The target is a bacterial MPN domain-containing protein. The site considered here lies toward its C-terminal end, where a helix, a short strand and the neighboring loops present a mixture of nonpolar side chains, charged groups and exposed backbone.

Target sequence: MKQLLELKEPLGIIDSSSALFSKIKRMRINYSQENAIFFYLDTKNKLIKSEVLFKGGLNSCNIDPRTLFRRALKLNSNSIIFAHNHPSGDLTPSDEDCRITGRISKAGEIIGICLLDSVTFNKKEYYSFWKEVED

Starting sequence of the 75-residue minibinder: DRFELRYLYYQLIILLVRLKRLGESDPGAARDYERLDEERREVARELRDGADTTYLIKKLRKIIQEVEAAIAKYQ

This is the structural model for those sequences.
Amino acid sequence: MKQLLELKEPLGIIDSSSALFSKIKRMRINYSQENAIFFYLDTKNKLIKSEVLFKGGLNSCNIDPRTLFRRALKLNSNSIIFAHNHPSGDLTPSDEDCRITGRISKAGEIIGICLLDSVTFNKKEYYSFWKEVED
Amino acid sequence: DRFELRYLYYQLIILLVRLKRLGESDPGAARDYERLDEERREVARELRDGADTTYLIKKLRKIIQEVEAAIAKYQ
Repeated sequence: MKQLLELKEPLGIIDSSSALFSKIKRMRINYSQENAIFFYLDTKNKLIKSEVLFKGGLNSCNIDPRTLFRRALKLNSNSIIFAHNHPSGDLTPSDEDCRITGRISKAGEIIGICLLDSVTFNKKEYYSFWKEVED
Repeated sequence: DRFELRYLYYQLIILLVRLKRLGESDPGAARDYERLDEERREVARELRDGADTTYLIKKLRKIIQEVEAAIAKYQ
């Protein structure tokens, strides 16, 4: 495991959910509130930019696909990743998380900017929609 | 097609989360969840192993229909 993580952390490349989680762990995140983070990647899975779109609880889950994909297009992104945390530490996707993931994935299918993964994380571990497909 | 496969895979997971929640109060839904989630895991293995995309899309659509029917049964 440790050797795999070291091999998967080249400069700025995110090619797996574990590489993404390693990046997230180095970010300064207030885990007592909900954070939504978007990662914009080029054709070689090199990170172009990461962006914390909102913080806070009840009204912070409203992700606007128009704003997201305008940003992704402006950055010349090939793909995107959505990551967020629950203050409780529970990794089970909520109904809102599922709705957001579904909307972004469908819009990405149409626009040609793939949602590579949807990840729920806490300080110690993560849940990834795509992990069981990874090699 | 590759984007469609990913979208369907995520749709299947989303539906399975809903069925799992129904299983918290209904043993029949819990049993259906376990069976159908194993079918999803088989698709994940087939994807990793490079199986044909057209085949997997058809398989995903069928599993999605089964999960939707199970949700309707226990809702």

The binder lay against this site with its first two helices. Each mutant was made from the template, meaning the best design up to that point, and was compared with it. All structures and outcomes described here were computed, and no affinity was measured.

The first mutant carried Y9Q. In binder helix 1, Y9 rested against target residues W130 and V133. Predicted affinity decreased sharply. The mutant could not be placed on the target with confidence, so its contacts are unknown, but glutamine probably lacked the broad ring surface needed to cover this nonpolar patch.

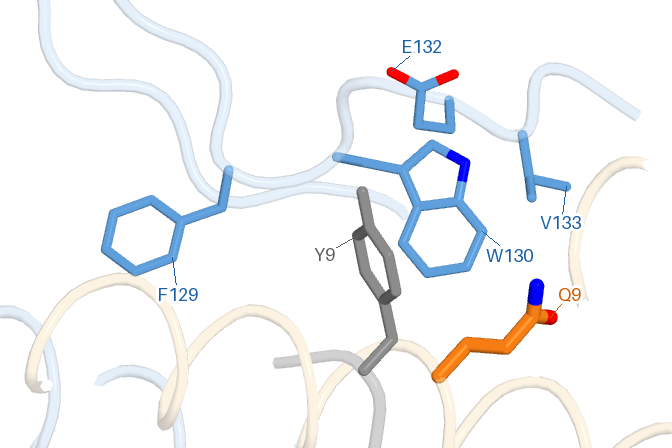
Y9Q near target F129, W130, E132 and V133, with the old side chain in gray, the new one in orange and target residues in blue. Here and below, any dashes link polar atoms that lie close in one sampled model; the discussion ignores those that don't recur across predictions.

In helix 2, R41K replaced an arginine that only grazed the target's E132. Predicted affinity was essentially unchanged, and the template was retained. Lysine kept both the positive charge and the marginal contact, as might be expected of a conservative substitution at the rim of an interface.

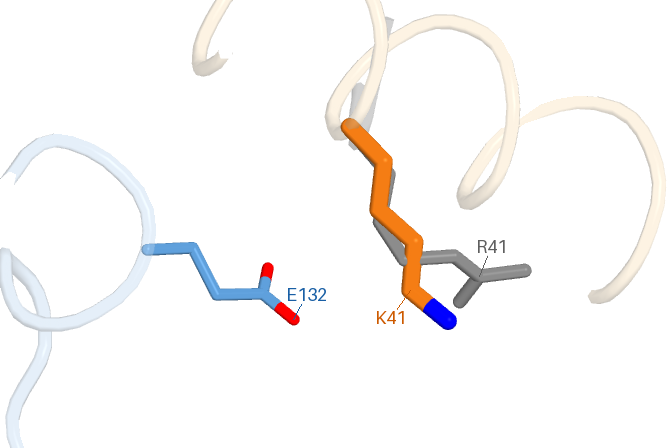
R41K beside target E132.

The same exchange was made in helix 1 as R6K. This arginine lay against target L116 and W130 and hydrogen-bonded to the L116 backbone. A large decrease in predicted affinity followed. Lysine preserved those interactions and reached C114, and other binder residues gained contacts, so the contacts alone did not explain the loss. Arginine's flat guanidinium group may have fitted here in a way that a simple amine could not.

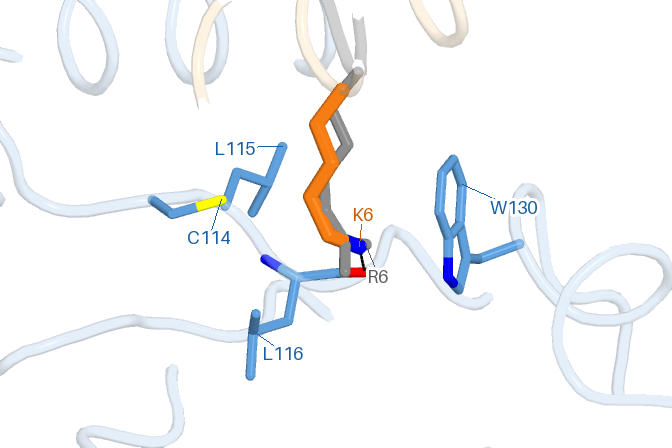
R6K with target C114, L115, L116 and W130.

The substitution L47V shortened a helix 2 side chain that touched target V133. It made little difference to predicted affinity and was not adopted. Valine contacted both V133 and W130, suggesting that a smaller hydrophobic residue could serve this patch about as well.

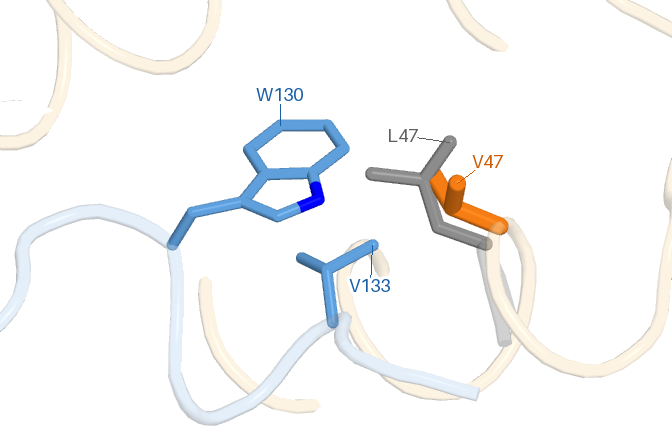
L47V next to target W130 and V133.

Binder R40, also in helix 2, formed a salt bridge with target E132 and was changed in the mutant R40S. Predicted affinity decreased. The short, neutral serine made no lasting contact with the target. Binder Y10 and R48 gained hydrogen bonds to the target backbone, but these apparently did not compensate for the missing charge pair.

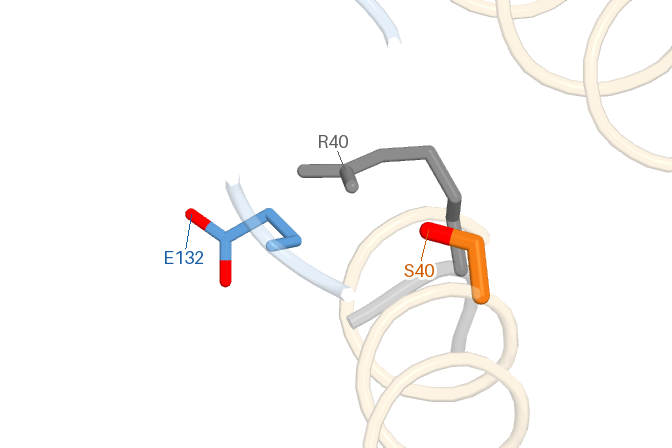
R40S opposite target E132.

Near the start of helix 1, F3N replaced a phenylalanine that lay across target E109, G112 and C114. Predicted affinity increased, and this mutant became the template. Asparagine touched only C114, so the gain came with less contact. A small polar group may have suited this end of the site better than a bulky ring beside a charged glutamate.

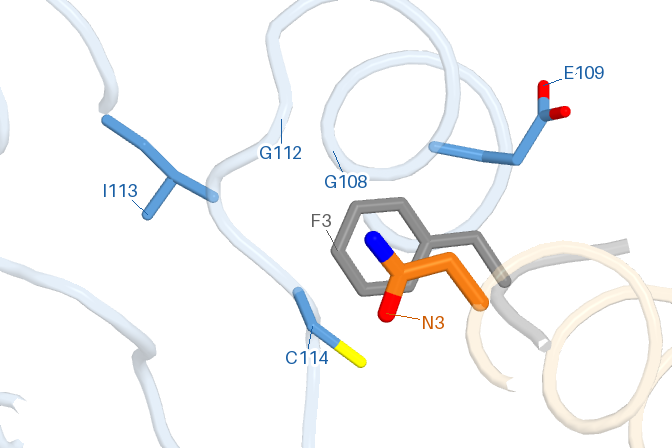
F3N with target G108, E109, G112, I113 and C114.

The mutant Y9L again changed the binder tyrosine that covered target W130 and V133. Predicted affinity decreased steeply, and no reliable binding arrangement emerged. Since neither polar glutamine nor nonpolar leucine could stand in for tyrosine, its size or aromatic shape probably mattered more than hydrophobicity alone.

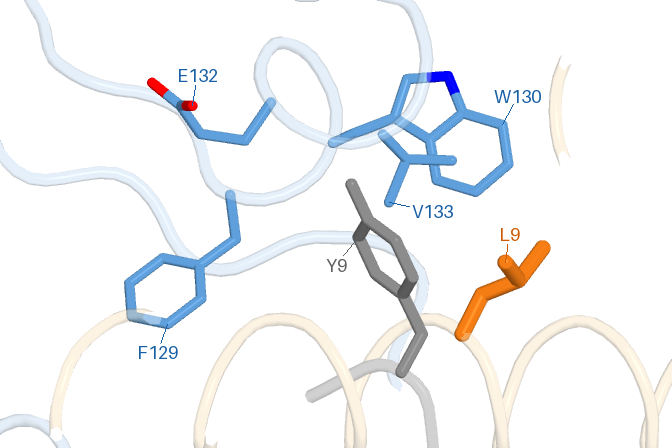
Y9L near target F129, W130, E132 and V133.

With R6Y, an aromatic ring took the place of the arginine that met target W130 and hydrogen-bonded to the L116 backbone. The result was a large decrease in predicted affinity. Tyrosine touched C114, L116 and W130 but made no such bond. Binder Y10 gained contacts, while Y9, R21 and A44 each lost an interaction. Together with the lysine mutant, this suggested that neither a flat group nor a positive charge was sufficient, and that arginine suited the position by combining them.

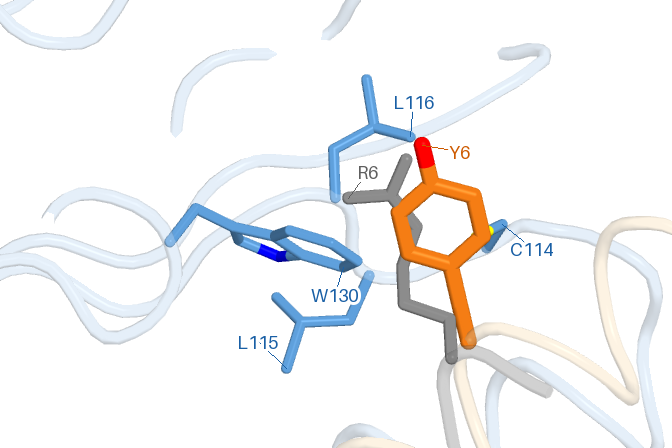
R6Y with target C114, L115, L116 and W130.

Farther along helix 1, V17I added a methylene group to a side chain in contact with target C98. This increased predicted affinity, and the substitution joined F3N in the template. Isoleucine kept the C98 contact and extended to P93, probably filling a little nonpolar space that valine had left empty.

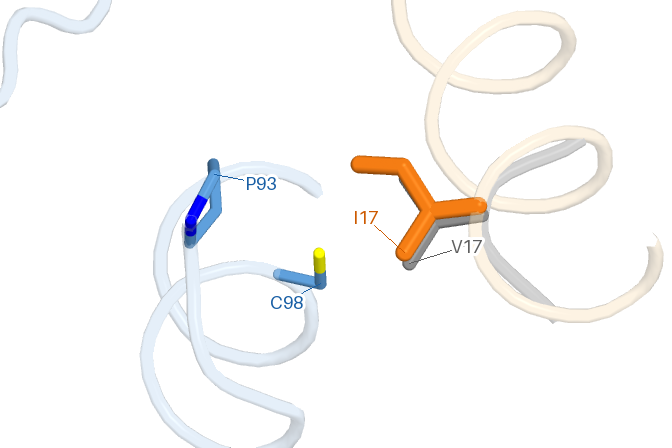
V17I beside target P93 and C98.

The substitution Y10N fell in the middle of helix 1. The tyrosine had pressed against target L115, F129 and W130 while hydrogen-bonding to the backbone of L115 and L116. Predicted affinity increased, and N10 was carried forward. Asparagine retained the F129 contact and the L115 backbone bond, and formed hydrogen bonds with S105 and W130. The smaller residue may have sat more comfortably among these groups, with an amide able to pair with the polar ones.

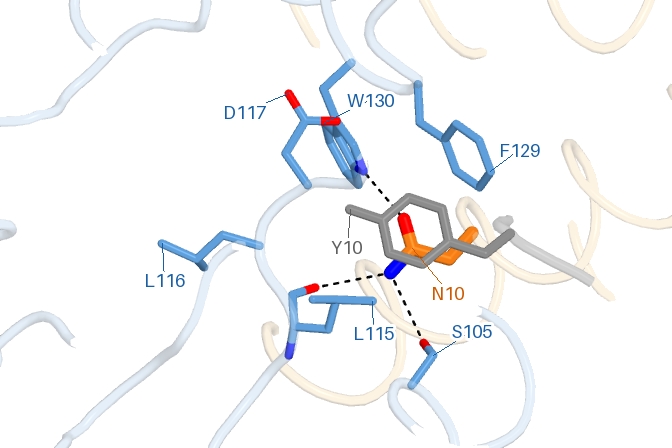
Y10N among target S105, L115, L116, D117, F129 and W130.

Next, N10I exchanged this asparagine, with its bonds to target S105, W130 and L115, for a hydrocarbon side chain. Predicted affinity stayed about level, and the template kept N10. Isoleucine lost the hydrogen bonds but nestled against L115 and F129. Nonpolar contact could apparently replace polar bonding here, so the earlier gain may have owed much to removing tyrosine's bulk.

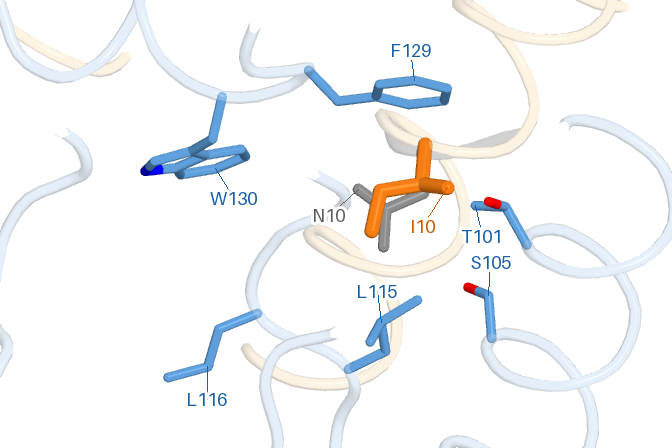
N10I among target T101, S105, L115, L116, F129 and W130.

In the current template, binder L47 touched target W130 as well as V133, and L47N gave it a polar side chain of similar size. Predicted affinity decreased markedly. Asparagine stayed against V133 and bonded to its backbone but left W130. Binder L5 and R21 picked up contacts, whereas N10 lost its bonds to S105 and W130, and R48 lost contact with D135. Given that valine had been tolerated, nonpolar character seemed more important at position 47 than length.

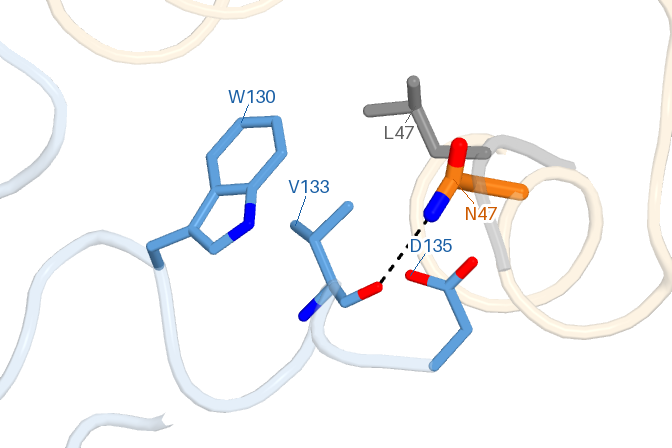
L47N next to target W130, V133 and D135.

The mutant L5Q altered a helix 1 leucine that merely brushed target W130. There was no appreciable change in predicted affinity, and the template stood. Glutamine had no persistent contact with the target, which implied that this position contributed little to the interface.

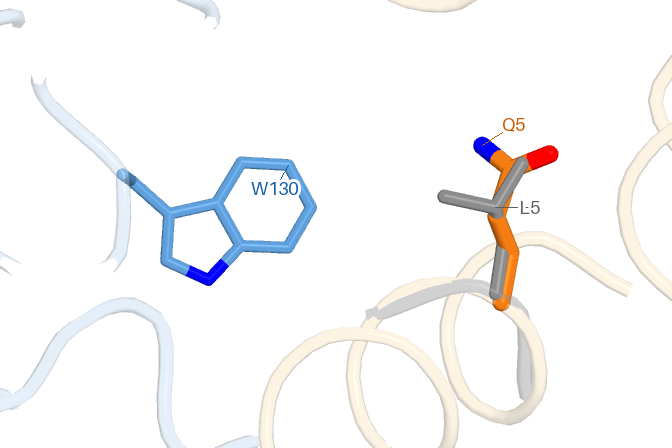
L5Q near target W130.

Binder I14, in helix 1, sat against target C98, T101 and F129 before the substitution I14M. Predicted affinity decreased. Methionine kept these neighbors and also reached G102, but binder N10 lost its hydrogen bond to S105. The longer, more flexible chain may have fitted less snugly than the compact, branched isoleucine.

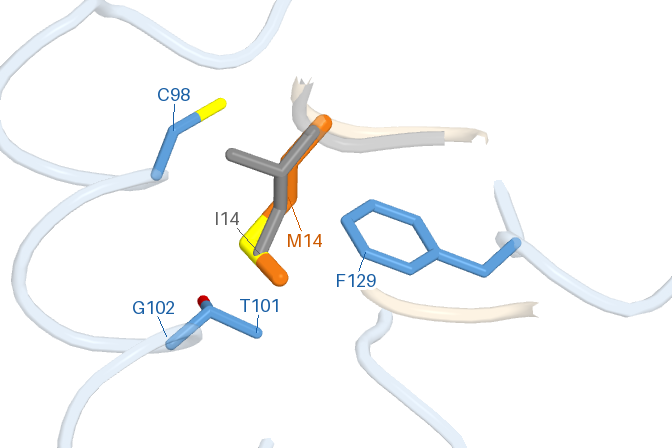
I14M with target C98, T101, G102 and F129.

The substitution N10D changed the amide that bonded to target S105, W130 and the L115 backbone into a carboxylate. Predicted affinity was lower than that of the template. Aspartate still bonded to S105 and W130 and touched F129, and binder N3 gained contact with E109, but the L115 bond disappeared. Because isoleucine had managed without that bond, the likelier cost was a partly buried negative charge.

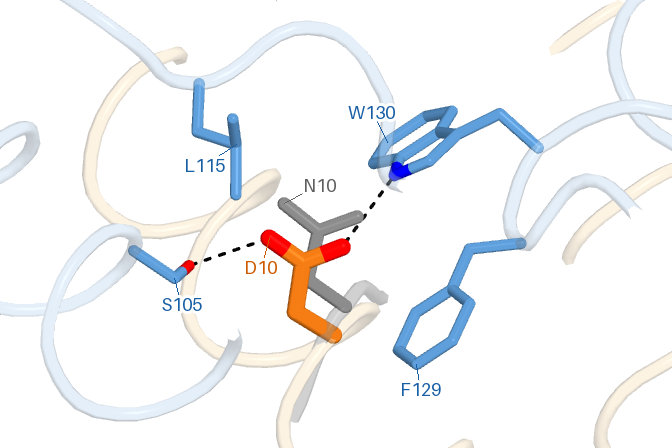
N10D among target S105, L115, F129 and W130.

In I14E, an acidic residue replaced the isoleucine lodged against target C98, T101 and F129. Predicted affinity decreased by a wide margin. Glutamate remained beside C98 and F129 and hydrogen-bonded to the G102 backbone, but no longer touched T101. That bond probably could not repay the cost of stripping water from a charge in largely nonpolar surroundings.

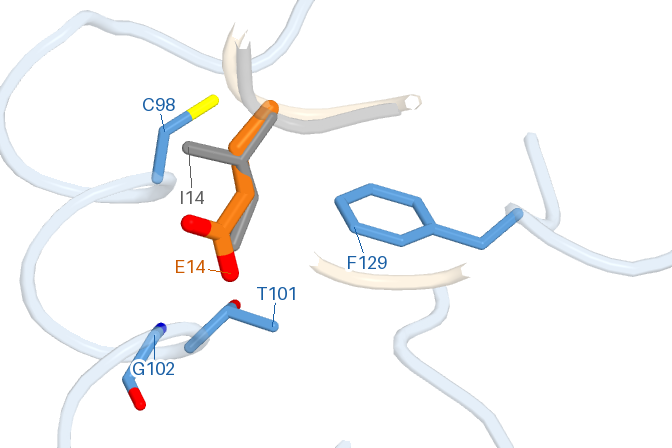
I14E with target C98, T101, G102 and F129.

Toward the end of helix 1, R21K replaced an arginine that hydrogen-bonded to the backbone of target P93 and, in this template, formed a salt bridge with D95. Predicted affinity held steady, so R21 was retained. Lysine reproduced both interactions, suggesting that either basic residue could serve here, in contrast to position 6.

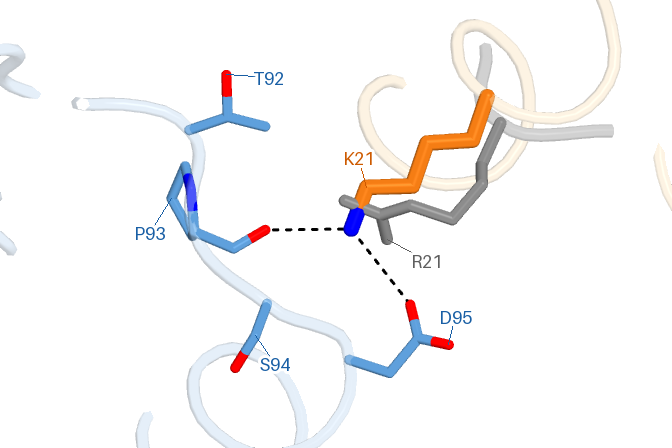
R21K beside target T92, P93, S94 and D95.

The best design overall combined F3N, Y10N and V17I. Its predicted affinity was much higher than that of the starting binder, and its interface was modelled with confidence.

Final sequence: DRNELRYLYNQLIILLIRLKRLGESDPGAARDYERLDEERREVARELRDGADTTYLIKKLRKIIQEVEAAIAKYQ

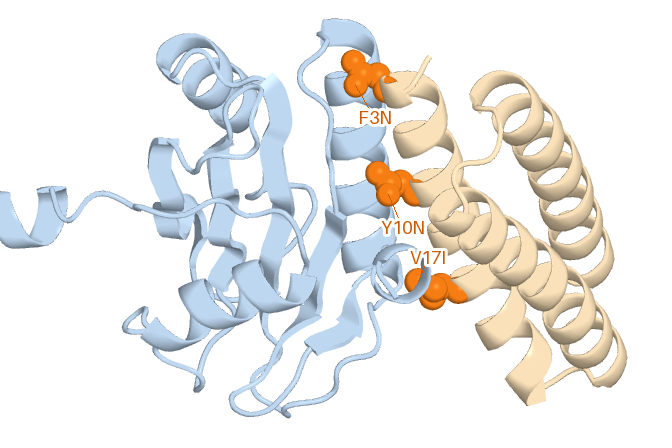
The final complex, with the target in pale blue, the binder in pale orange and the side chains that differ from the start as orange spheres.

For this target, the predictions favored a binder that covered the nonpolar surface and met its edges with suitable polar groups. Around target W130 and V133, they favored tyrosine at binder position 9 and leucine or valine at 47. Along the surface formed by target P93, C98 and F129, isoleucine was preferred at 14 and 17. Binder position 10 did best with a modestly sized, uncharged residue, either asparagine or isoleucine, and position 3 did better with asparagine than with phenylalanine.

Positive charge was favored at particular places: arginine specifically at binder position 6, beside target L116 and W130; arginine at 40, opposite E132; and arginine or lysine at 21, opposite D95. The peripheral binder positions 5 and 41 tolerated the substitutions tried. The predictions argued against replacing the binder's R6 or Y9, removing the R40 salt bridge, placing acidic residues at 10 or 14, putting methionine at 14, or making 47 polar, even when the new side chain made additional contacts.